# Shaping a nanobody against a ribonuclease P protein

A tyrosine on a beta strand of the Adlercreutzia ribonuclease P protein component sits where all three binding loops of a nanobody (VHH) meet. Its broad ring offers a surface for nonpolar side chains, and the surrounding site mixes leucines, charged residues and exposed backbone. All structures and outcomes here are computed predictions, and none comes from an experiment.

Target sequence: METIKSNAEISKIFKEGKKSSNKYITVIIFPKNLEELSLNADFEHGLNGRVAFIAGRKNGNACWRNRAKRRLRELTKQFNGPWSGYDVLLVAKHSLTEANYSKVSSTIKNTLQELGLVEPGAE

Starting nanobody: QVQLVESGGGLVQPGGSLRLSCAASRSISRSFILGWYRQAPGKERESVASHIHDDMTEYADSVKGRFTISRDNAKNTVYLQMNSLKPEDTAVYYCTTFSTVKSEFSWGQGTQVTVSS

The two are predicted to dock like this:
């Protein structure tokens, strides 16, 4: 799973990205640089998605933060992330780790659909 | 696969305007990144404008402030409004879609834009 590594890139996505929230997470998407798009297949790798999992200290201790990031990784895998064409921040809220995975999953699916990361009717 | 048909190209004088249209064969969902590319004779194809969501657009530096990309989901149509046209804008313009779910591009056939006296 490819991750966003630069703090500068993460800050830009927080400032400029399109956000959608539910009670478990905030999802922030930012399009990859499309000027690198070309006719050859090698530029399709430049459209491979990246993710960052954010679990802030204000929402819980180190144990909670590790559980939250693990659940975000599981959800990302379930919904076929990272998502081509986007850098995506997944920002955990405290409730992410407290609810049943099935309930969290179905709620997050709706948020991802709203952002165009999941097609309607997909698992 | 999305089929795309461009229209609205033509001959225009410097300083003039044109509106390109791109009709899509199916509904254009939020899972598509929409774009306009152009290719001038003897040059490589370049990105002109991209439309990702209702409020996320990007433009090549050479066209910023002059070109506007938009979409009409009810008509399954993508537009490129081109103002203050220059001879350097002469090219074949291609409409594109990228499916983020399928990781696939679709391209139109292109429409010629010629800016000349």
């Amino acid at each position: 799973m490819e991750t966003i590594k630069s703090n500068a890139e993460i800050s830009k996505i927080f400032k400029e990205g399109k956000k959608s929230s539910n009670k478990y997470i905030t999802v922030i998407i930012f399009p990859k640089n499309l000027e690198e798009l070309s006719l050859n297949a090698d530029f399709e790798h430049g459209l491979n998605g990246r993710v960052a999992f954010i679990a802030g200290r204000k929402n819980g201790n180190a144990c909670w933060r590790n559980r939250a990031k693990r659940r975000l990784r599981e959800l990302t895998k379930q919904f076929n992330g990272p998502w081509s064409g986007y850098d995506v921040l997944l920002v955990a809220k405290h409730s992410l780790t407290e609810a049943n995975y099935s309930k969290v999953s179905s709620t997050i699916k709706n948020t991802l659909q709203e952002l165009g990361l999941v097609e309607p009717g997909a698992e | 696969q999305v089929q795309l048909v461009e229209s609205g190209g033509g001959l225009v004088q410097p300083g003039g305007s044109l509106r390109l249209s791109c009709a899509a064969s199916r509904s254009i969902s939020r899972s598509f990144i929409l774009g306009w590319y152009r290719q001038a004779p003897g040059k490589e194809r370049e990105s002109v404008a991209s439309h990702i969501h209702d409020d996320m657009t990007e433009y090549a530096d050479s066209v910023k402030g002059r070109f506007t990309i938009s979409r009409d989901n009810a008509k399954n149509t993508v537009y490129l409004q081109m103002n203050s046209l220059k001879p350097e804008d002469t090219a074949v313009y291609y409409c594109t879609t990228f499916s983020t779910v399928k990781s696939e591009f679709s391209w139109g056939q292109g429409t010629q834009v010629t800016v000349s006296s």

Numbering runs sequentially along each chain, without an antibody scheme. The target's tyrosine is Y86, and at the start it touches binder residues I33 in CDR1, I52 in CDR2 and T100 in CDR3. Each variant is compared with the template, the best design so far, and its edits carry forward only if it ranks better.

## The surface around target S84 and Y86

S50A in CDR2, with F98A and S103T in CDR3, ranks worse. In the template, binder F98 lies against target L47 and S84, binder S103 hydrogen-bonds to S84, and binder S50 grazes target L34. The variant cannot be placed reliably on the target. Losing the large ring is a plausible cause, though the edits are not separated.

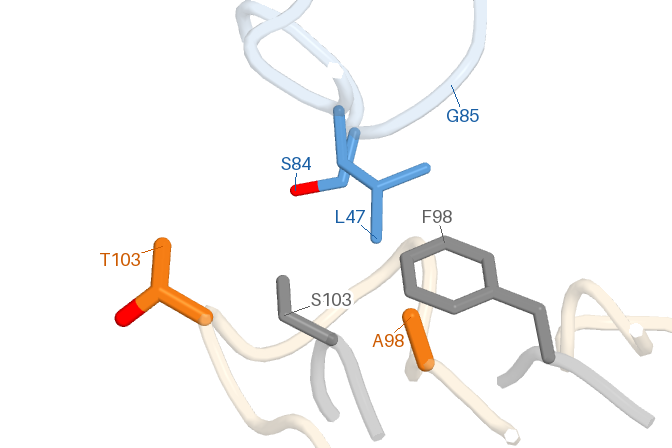
F98A and S103T near target L47, S84 and G85, with old side chains gray, new ones orange and target residues blue. Only one of the repeated predictions is pictured each time, with dashes for its possible hydrogen bonds; the description keeps to bonds found in a majority of the models.

Pairing I52F with S103R also ranks worse. Both edits add bulk, one where binder I52 meets target P31 and Y86, the other at the hydrogen bond to target S84. No dependable pose shows whether either side chain fits.

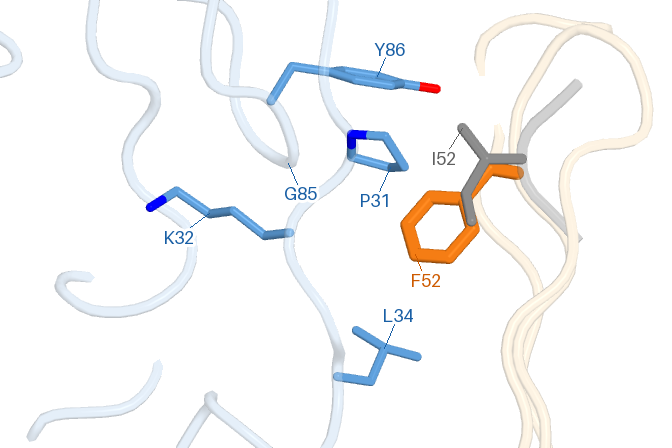
I52F beside target P31, G85 and Y86.

The combination of S31D, S50G, S103I and F105Y ranks below the template. Binder S31, in CDR1, hydrogen-bonds to target E119, so aspartate may bring charge repulsion. Isoleucine cannot make serine's side-chain bond to target S84, and tyrosine adds a hydroxyl where binder F105 meets target L37, E44 and L47. With the pose uncertain, these remain possible causes.

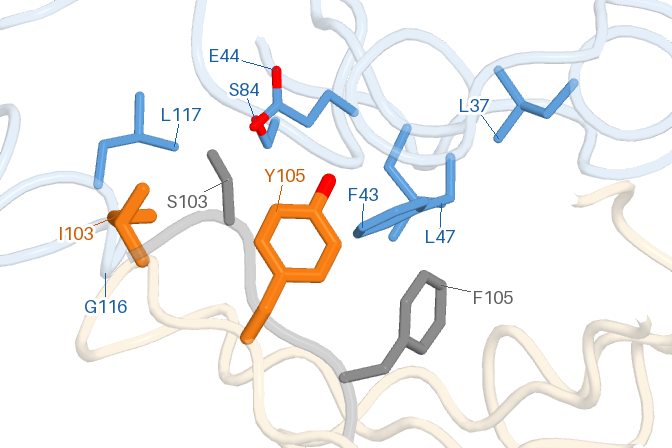
F105Y and S103I with target L37, E44, L47 and S84.

I52F on its own ranks worse. Here the substitution is isolated: in the starting design, a rigid ring seems to suit the surface at target P31 and Y86 less well than isoleucine, although no trustworthy structure shows why.

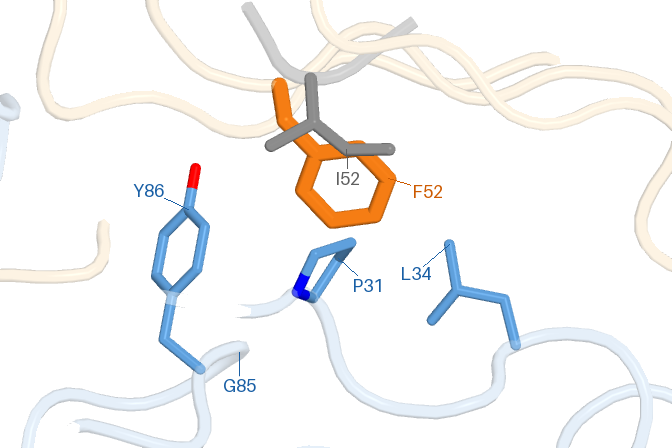
I52F with target P31, L34, G85 and Y86.

A variant carrying R30W, D55W, T100N and S103Y ranks worse. It removes the charge behind binder D55's salt bridge to target K18 and alters the CDR3 residues that hydrogen-bond to target G116 and S84. Its placement is unresolved, perhaps because so much aromatic bulk replaces polar side chains.

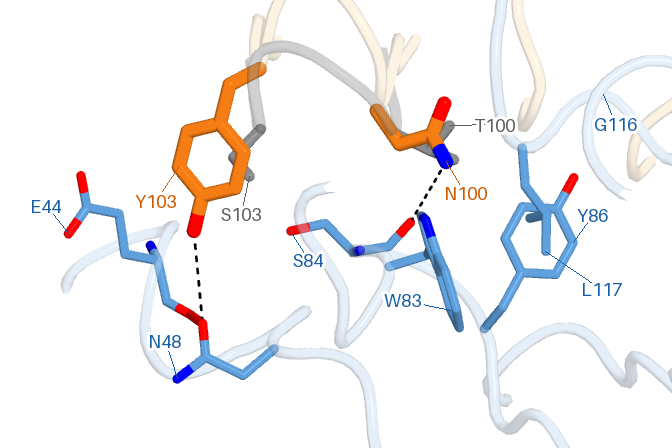
T100N and S103Y among target W83, S84, Y86 and G116.

Together, S31L, I33G, S50T and F98Y lower the ranking. Glycine deletes the side chain that covers target G85 and Y86, while leucine lacks the hydroxyl for bonding to target E119. Either loss could matter, but no convincing pose emerges, and the effect of F98Y cannot be read separately.

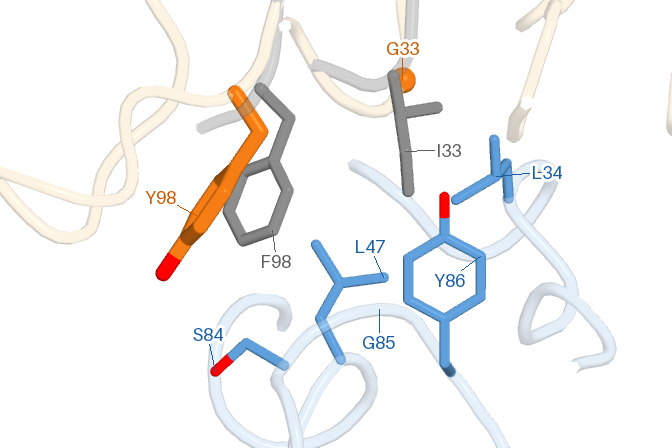
F98Y and I33G, laid onto the template's pose, near target L47, S84, G85 and Y86.

With T100V and F105L, both in CDR3, the design ranks better and becomes the template. Binder T100 touches target Y86 and bonds to the backbone of G116; valine, similar in shape but nonpolar, instead rests against target W83 and Y86. Leucine gives up the contacts of binder F105 and only brushes target F43. The pose shifts, and binder E58 meets target L34. The gain may reflect this reseating as much as either side chain.

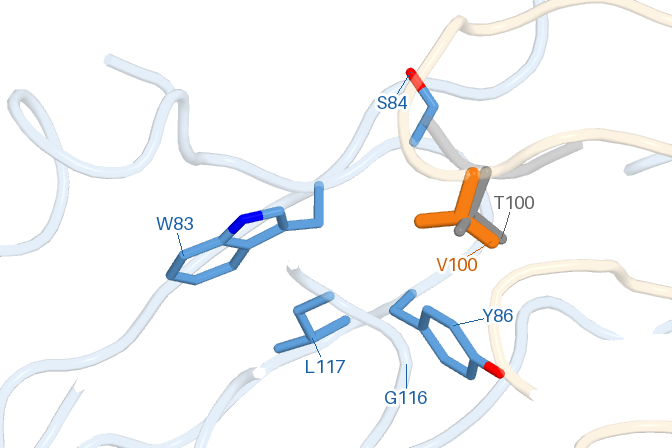
T100V beside target W83, Y86 and G116.

E58R with S103R ranks better, and both edits are kept. In CDR2, position 58 trades target L34 for P31. In CDR3, arginine retains the hydrogen bond to target S84 and reaches the backbone of N80 and P82. Its long side chain and hydrogen-bond donors suit a loop's exposed carbonyls. Since S103R also appears in an earlier, lower-ranking variant, any benefit may depend on its company.

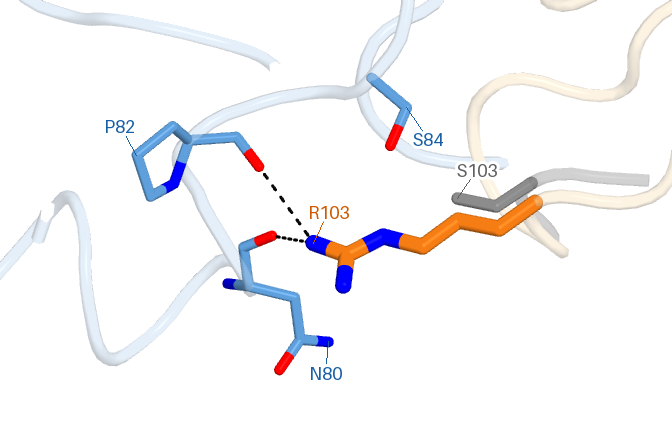
S103R with target N80, P82 and S84.

## CDR2 and the target's strands

The set S31R, I52T, R58Y and F98Q ranks far worse. Polar side chains replace the binder's hydrophobic I52 and F98, which plausibly weakens packing against target P31, Y86 and L47. The variant has no reliable pose, so the cause stays open.

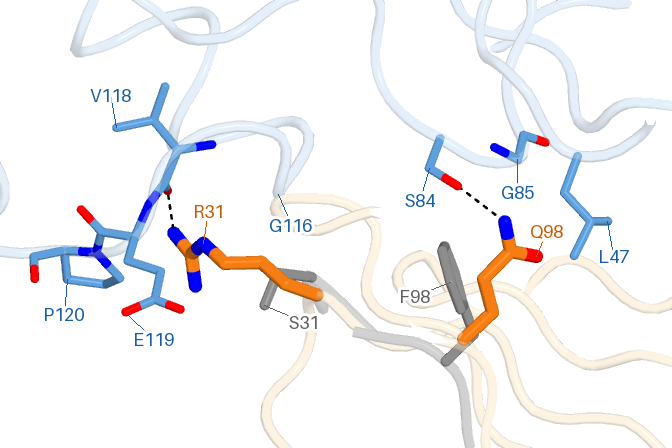
S31R and F98Q near target L47, S84, G116 and E119.

I52F, made alone on the current template, ranks better and is carried forward. The ring keeps target P31 and Y86 and adds G85. Nearby, the backbone of binder H53 gains a hydrogen bond to Y86, and the salt bridge to target K18 passes from binder D55 to D54, while binder V100 loses touch with Y86. The same edit ranks worse in the starting design, suggesting that the intervening edits and shifted pose let the ring fit.

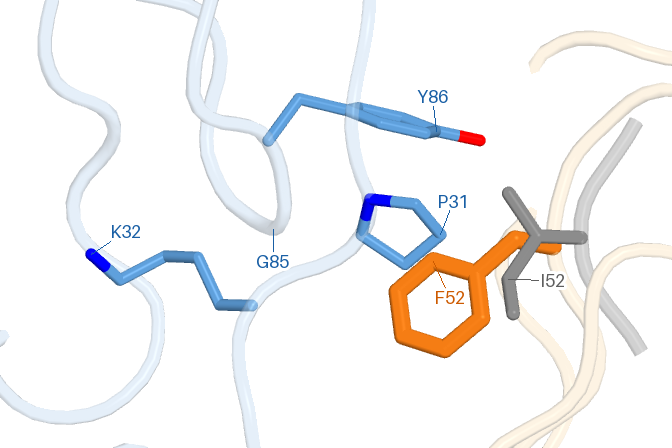
I52F against target P31, K32, G85 and Y86.

The single edit H53Y ranks worse. Tyrosine keeps histidine's contacts with target I29 and L115 and also leans on K18 and Y86, but the hydrogen bond to the backbone of target E114 disappears. Binder S31 loses its bond to target E119, and binder R30 and M56 part from target G116 and I29, respectively. The extra packing apparently fails to repay these losses.

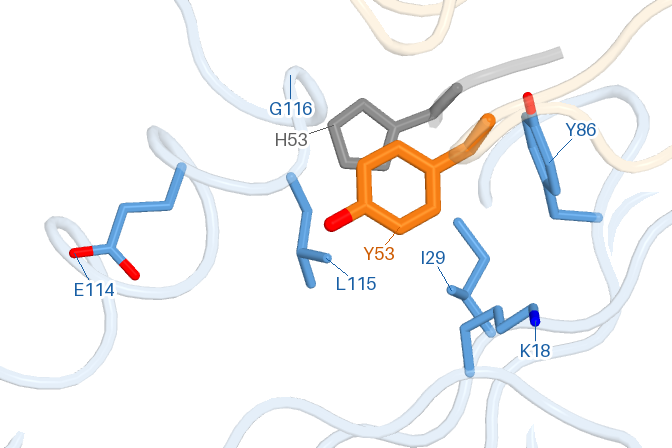
H53Y among target K18, I29, Y86, E114 and L115.

## The helical patches and the target's tail

S29T, F98Y and S99N together rank better and enter the template. Binder F98 touches target L47 and S84; tyrosine keeps S84, lies against F43 and E44, and hydrogen-bonds to their backbone, a role its added hydroxyl allows. Binder N99 bonds to target E119, where serine has no steady partner. Binder S31 and L105 also gain hydrogen bonds, to target G116 and E44, respectively. Binder T29 makes no lasting contact, so the CDR3 edits are the likelier contributors.

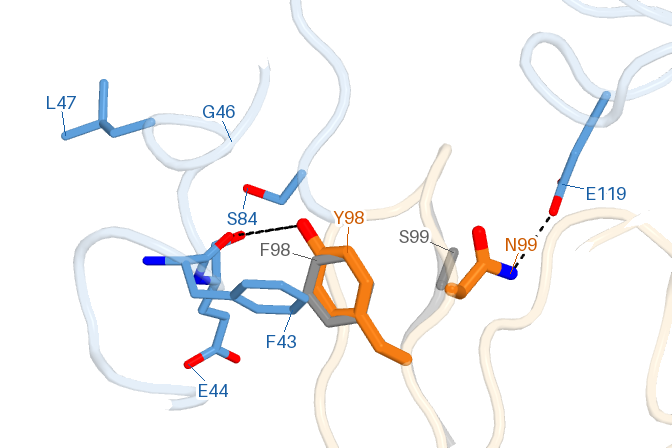
F98Y and S99N with target F43, E44, S84 and E119.

Y59I, alone in CDR2, ranks far worse. The tyrosine only skims target L34 and isoleucine has no stable contact, so local contacts do not explain so large a drop. Elsewhere, binder F52 loses target L37, and binder Y98 loses its bond to target F43 and its packing against E44. Y59 may support the nanobody's own shape.

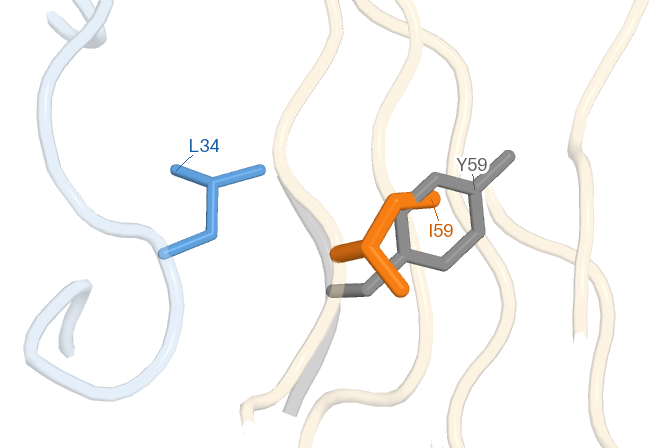
Y59I near target L34.

Combining R30S, I33T, Y98H and R103N gives a far worse ranking. The shorter CDR3 side chains may fail to reach the target backbone, which binder Y98 bonds at F43 and E44 and binder R103 now bonds at H45 and N80. Threonine also puts a polar group where binder I33 meets target Y86. No settled pose is available to test these ideas.

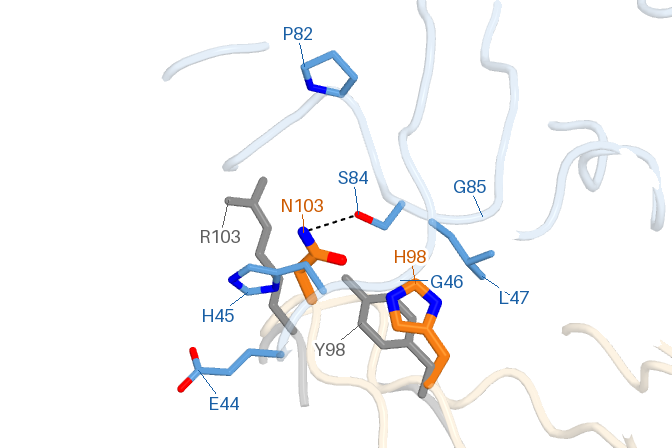
Y98H and R103N near target E44, H45, P82 and S84.

The variant with S50V, H53Y, K102R and E104R ranks better, and all its edits are kept. Valine turns a glancing approach to target L34 and L37 into hydrophobic packing. In CDR3, R102 forms a salt bridge with target E119, which lysine hardly reaches, while position 104 stays at the fringe of target E44. Binder Y53 contacts target I29, Y86, E114 and L115, and this time the bond to the E114 backbone survives. Tyrosine may help in this setting, or the other edits may simply outweigh its cost.

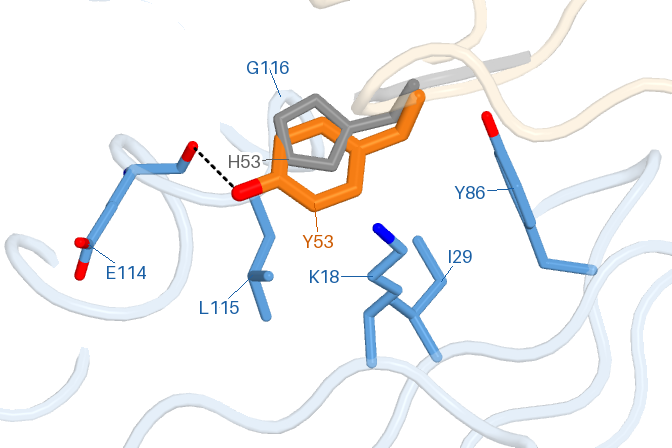
H53Y with target I29, Y86, E114 and L115.

S31N, V50M and Y98E rank worse as a group. Asparagine loses serine's bond to the backbone of target G116, and methionine keeps target L34 but not L37. Glutamate finds hydrogen bonds to target L47 and S84 but gives up F43 and E44. Binder Y53 also loses its packing against target I29 and Y86, so the new polar contacts seem a poor exchange.

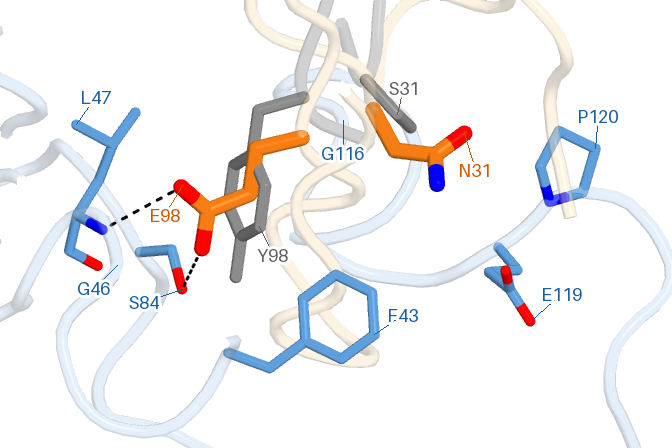
Y98E and S31N with target F43, L47, S84, G116 and E119.

## The charged rim and neighboring contacts

Introducing D54F, Y59M and R102G makes the design rank worse. Phenylalanine lies against target K18 and L115 but cannot replace aspartate's salt bridge to K18, and glycine removes the bridge to target E119. Binder M59, like the tyrosine, only grazes target L34. The lost charge pairs are a likely cost, as is binder Y53's lost packing against target I29 and Y86.

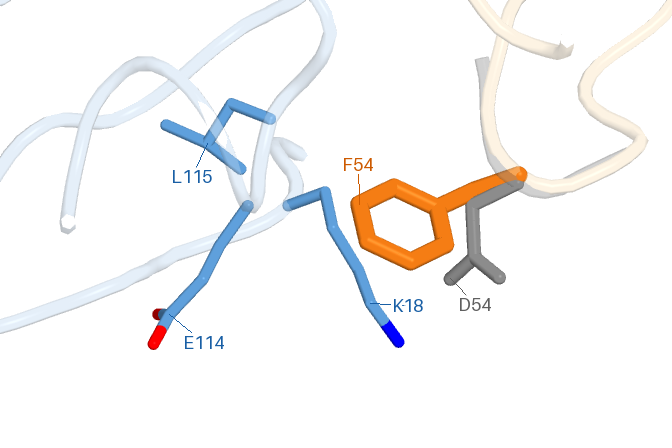
D54F beside target K18, E114 and L115.

A variant with R30S, S31T and F52D ranks far worse. In the template, binder R30 and S31 hydrogen-bond to the backbone of target E114 and G116, while binder F52 sits among target P31, L37 and Y86. Burying a charge in that largely nonpolar patch is probably costly, though the pose is uncertain and the CDR1 edits may contribute.

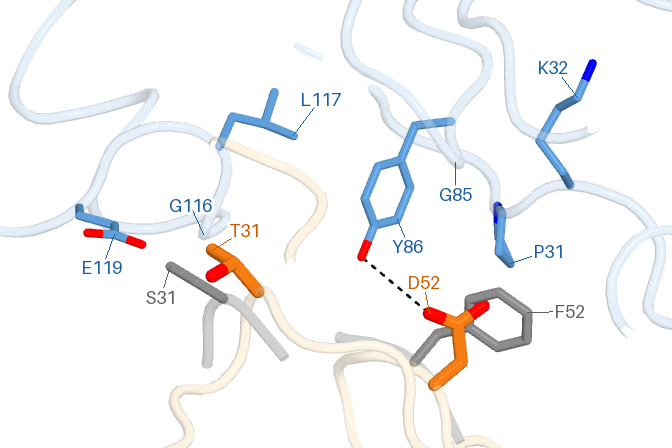
F52D and S31T near target P31, Y86, G116 and E119.

## The whole interface

The best design carries S29T, S50V, I52F, H53Y, E58R, F98Y, S99N, T100V, K102R, S103R, E104R and F105L. It ranks far better than the start, and its interface is predicted with confidence.

Final nanobody: QVQLVESGGGLVQPGGSLRLSCAASRSITRSFILGWYRQAPGKERESVAVHFYDDMTRYADSVKGRFTISRDNAKNTVYLQMNSLKPEDTAVYYCTTYNVVRRRLSWGQGTQVTVSS

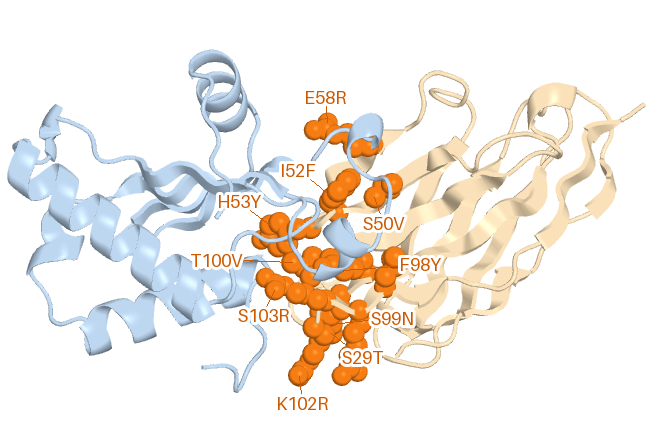
The final complex, with the target pale blue, the binder pale orange and side chains that differ from the start as orange spheres.

The predictions favor a hydrophobic center. Binder I33, F52, Y53 and V100 surround target Y86, a compact valine at binder position 50 meets target L34 and L37, and the binder's framework residues Y37 and W107 cover target L39. The rings at 52 and 53 depend on context, since each ranks worse when introduced alone into an earlier template.

Around that center, the predictions favor side chains that can hydrogen-bond to the target's backbone: tyrosine at binder position 98, arginines at 30, 58 and 103, and a small serine at 31. They also favor matched partners at the rim, with binder D54 facing target K18 and binder N99 and R102 facing target E119. Most of these preferences come from grouped edits, so individual credit is tentative.

The rankings argue against small polar or acidic residues at binder position 52, shrinking I33, removing the ring at 98, and giving up the salt bridges. They also favor keeping binder Y59, whose replacement with isoleucine is very costly even though it scarcely meets the target.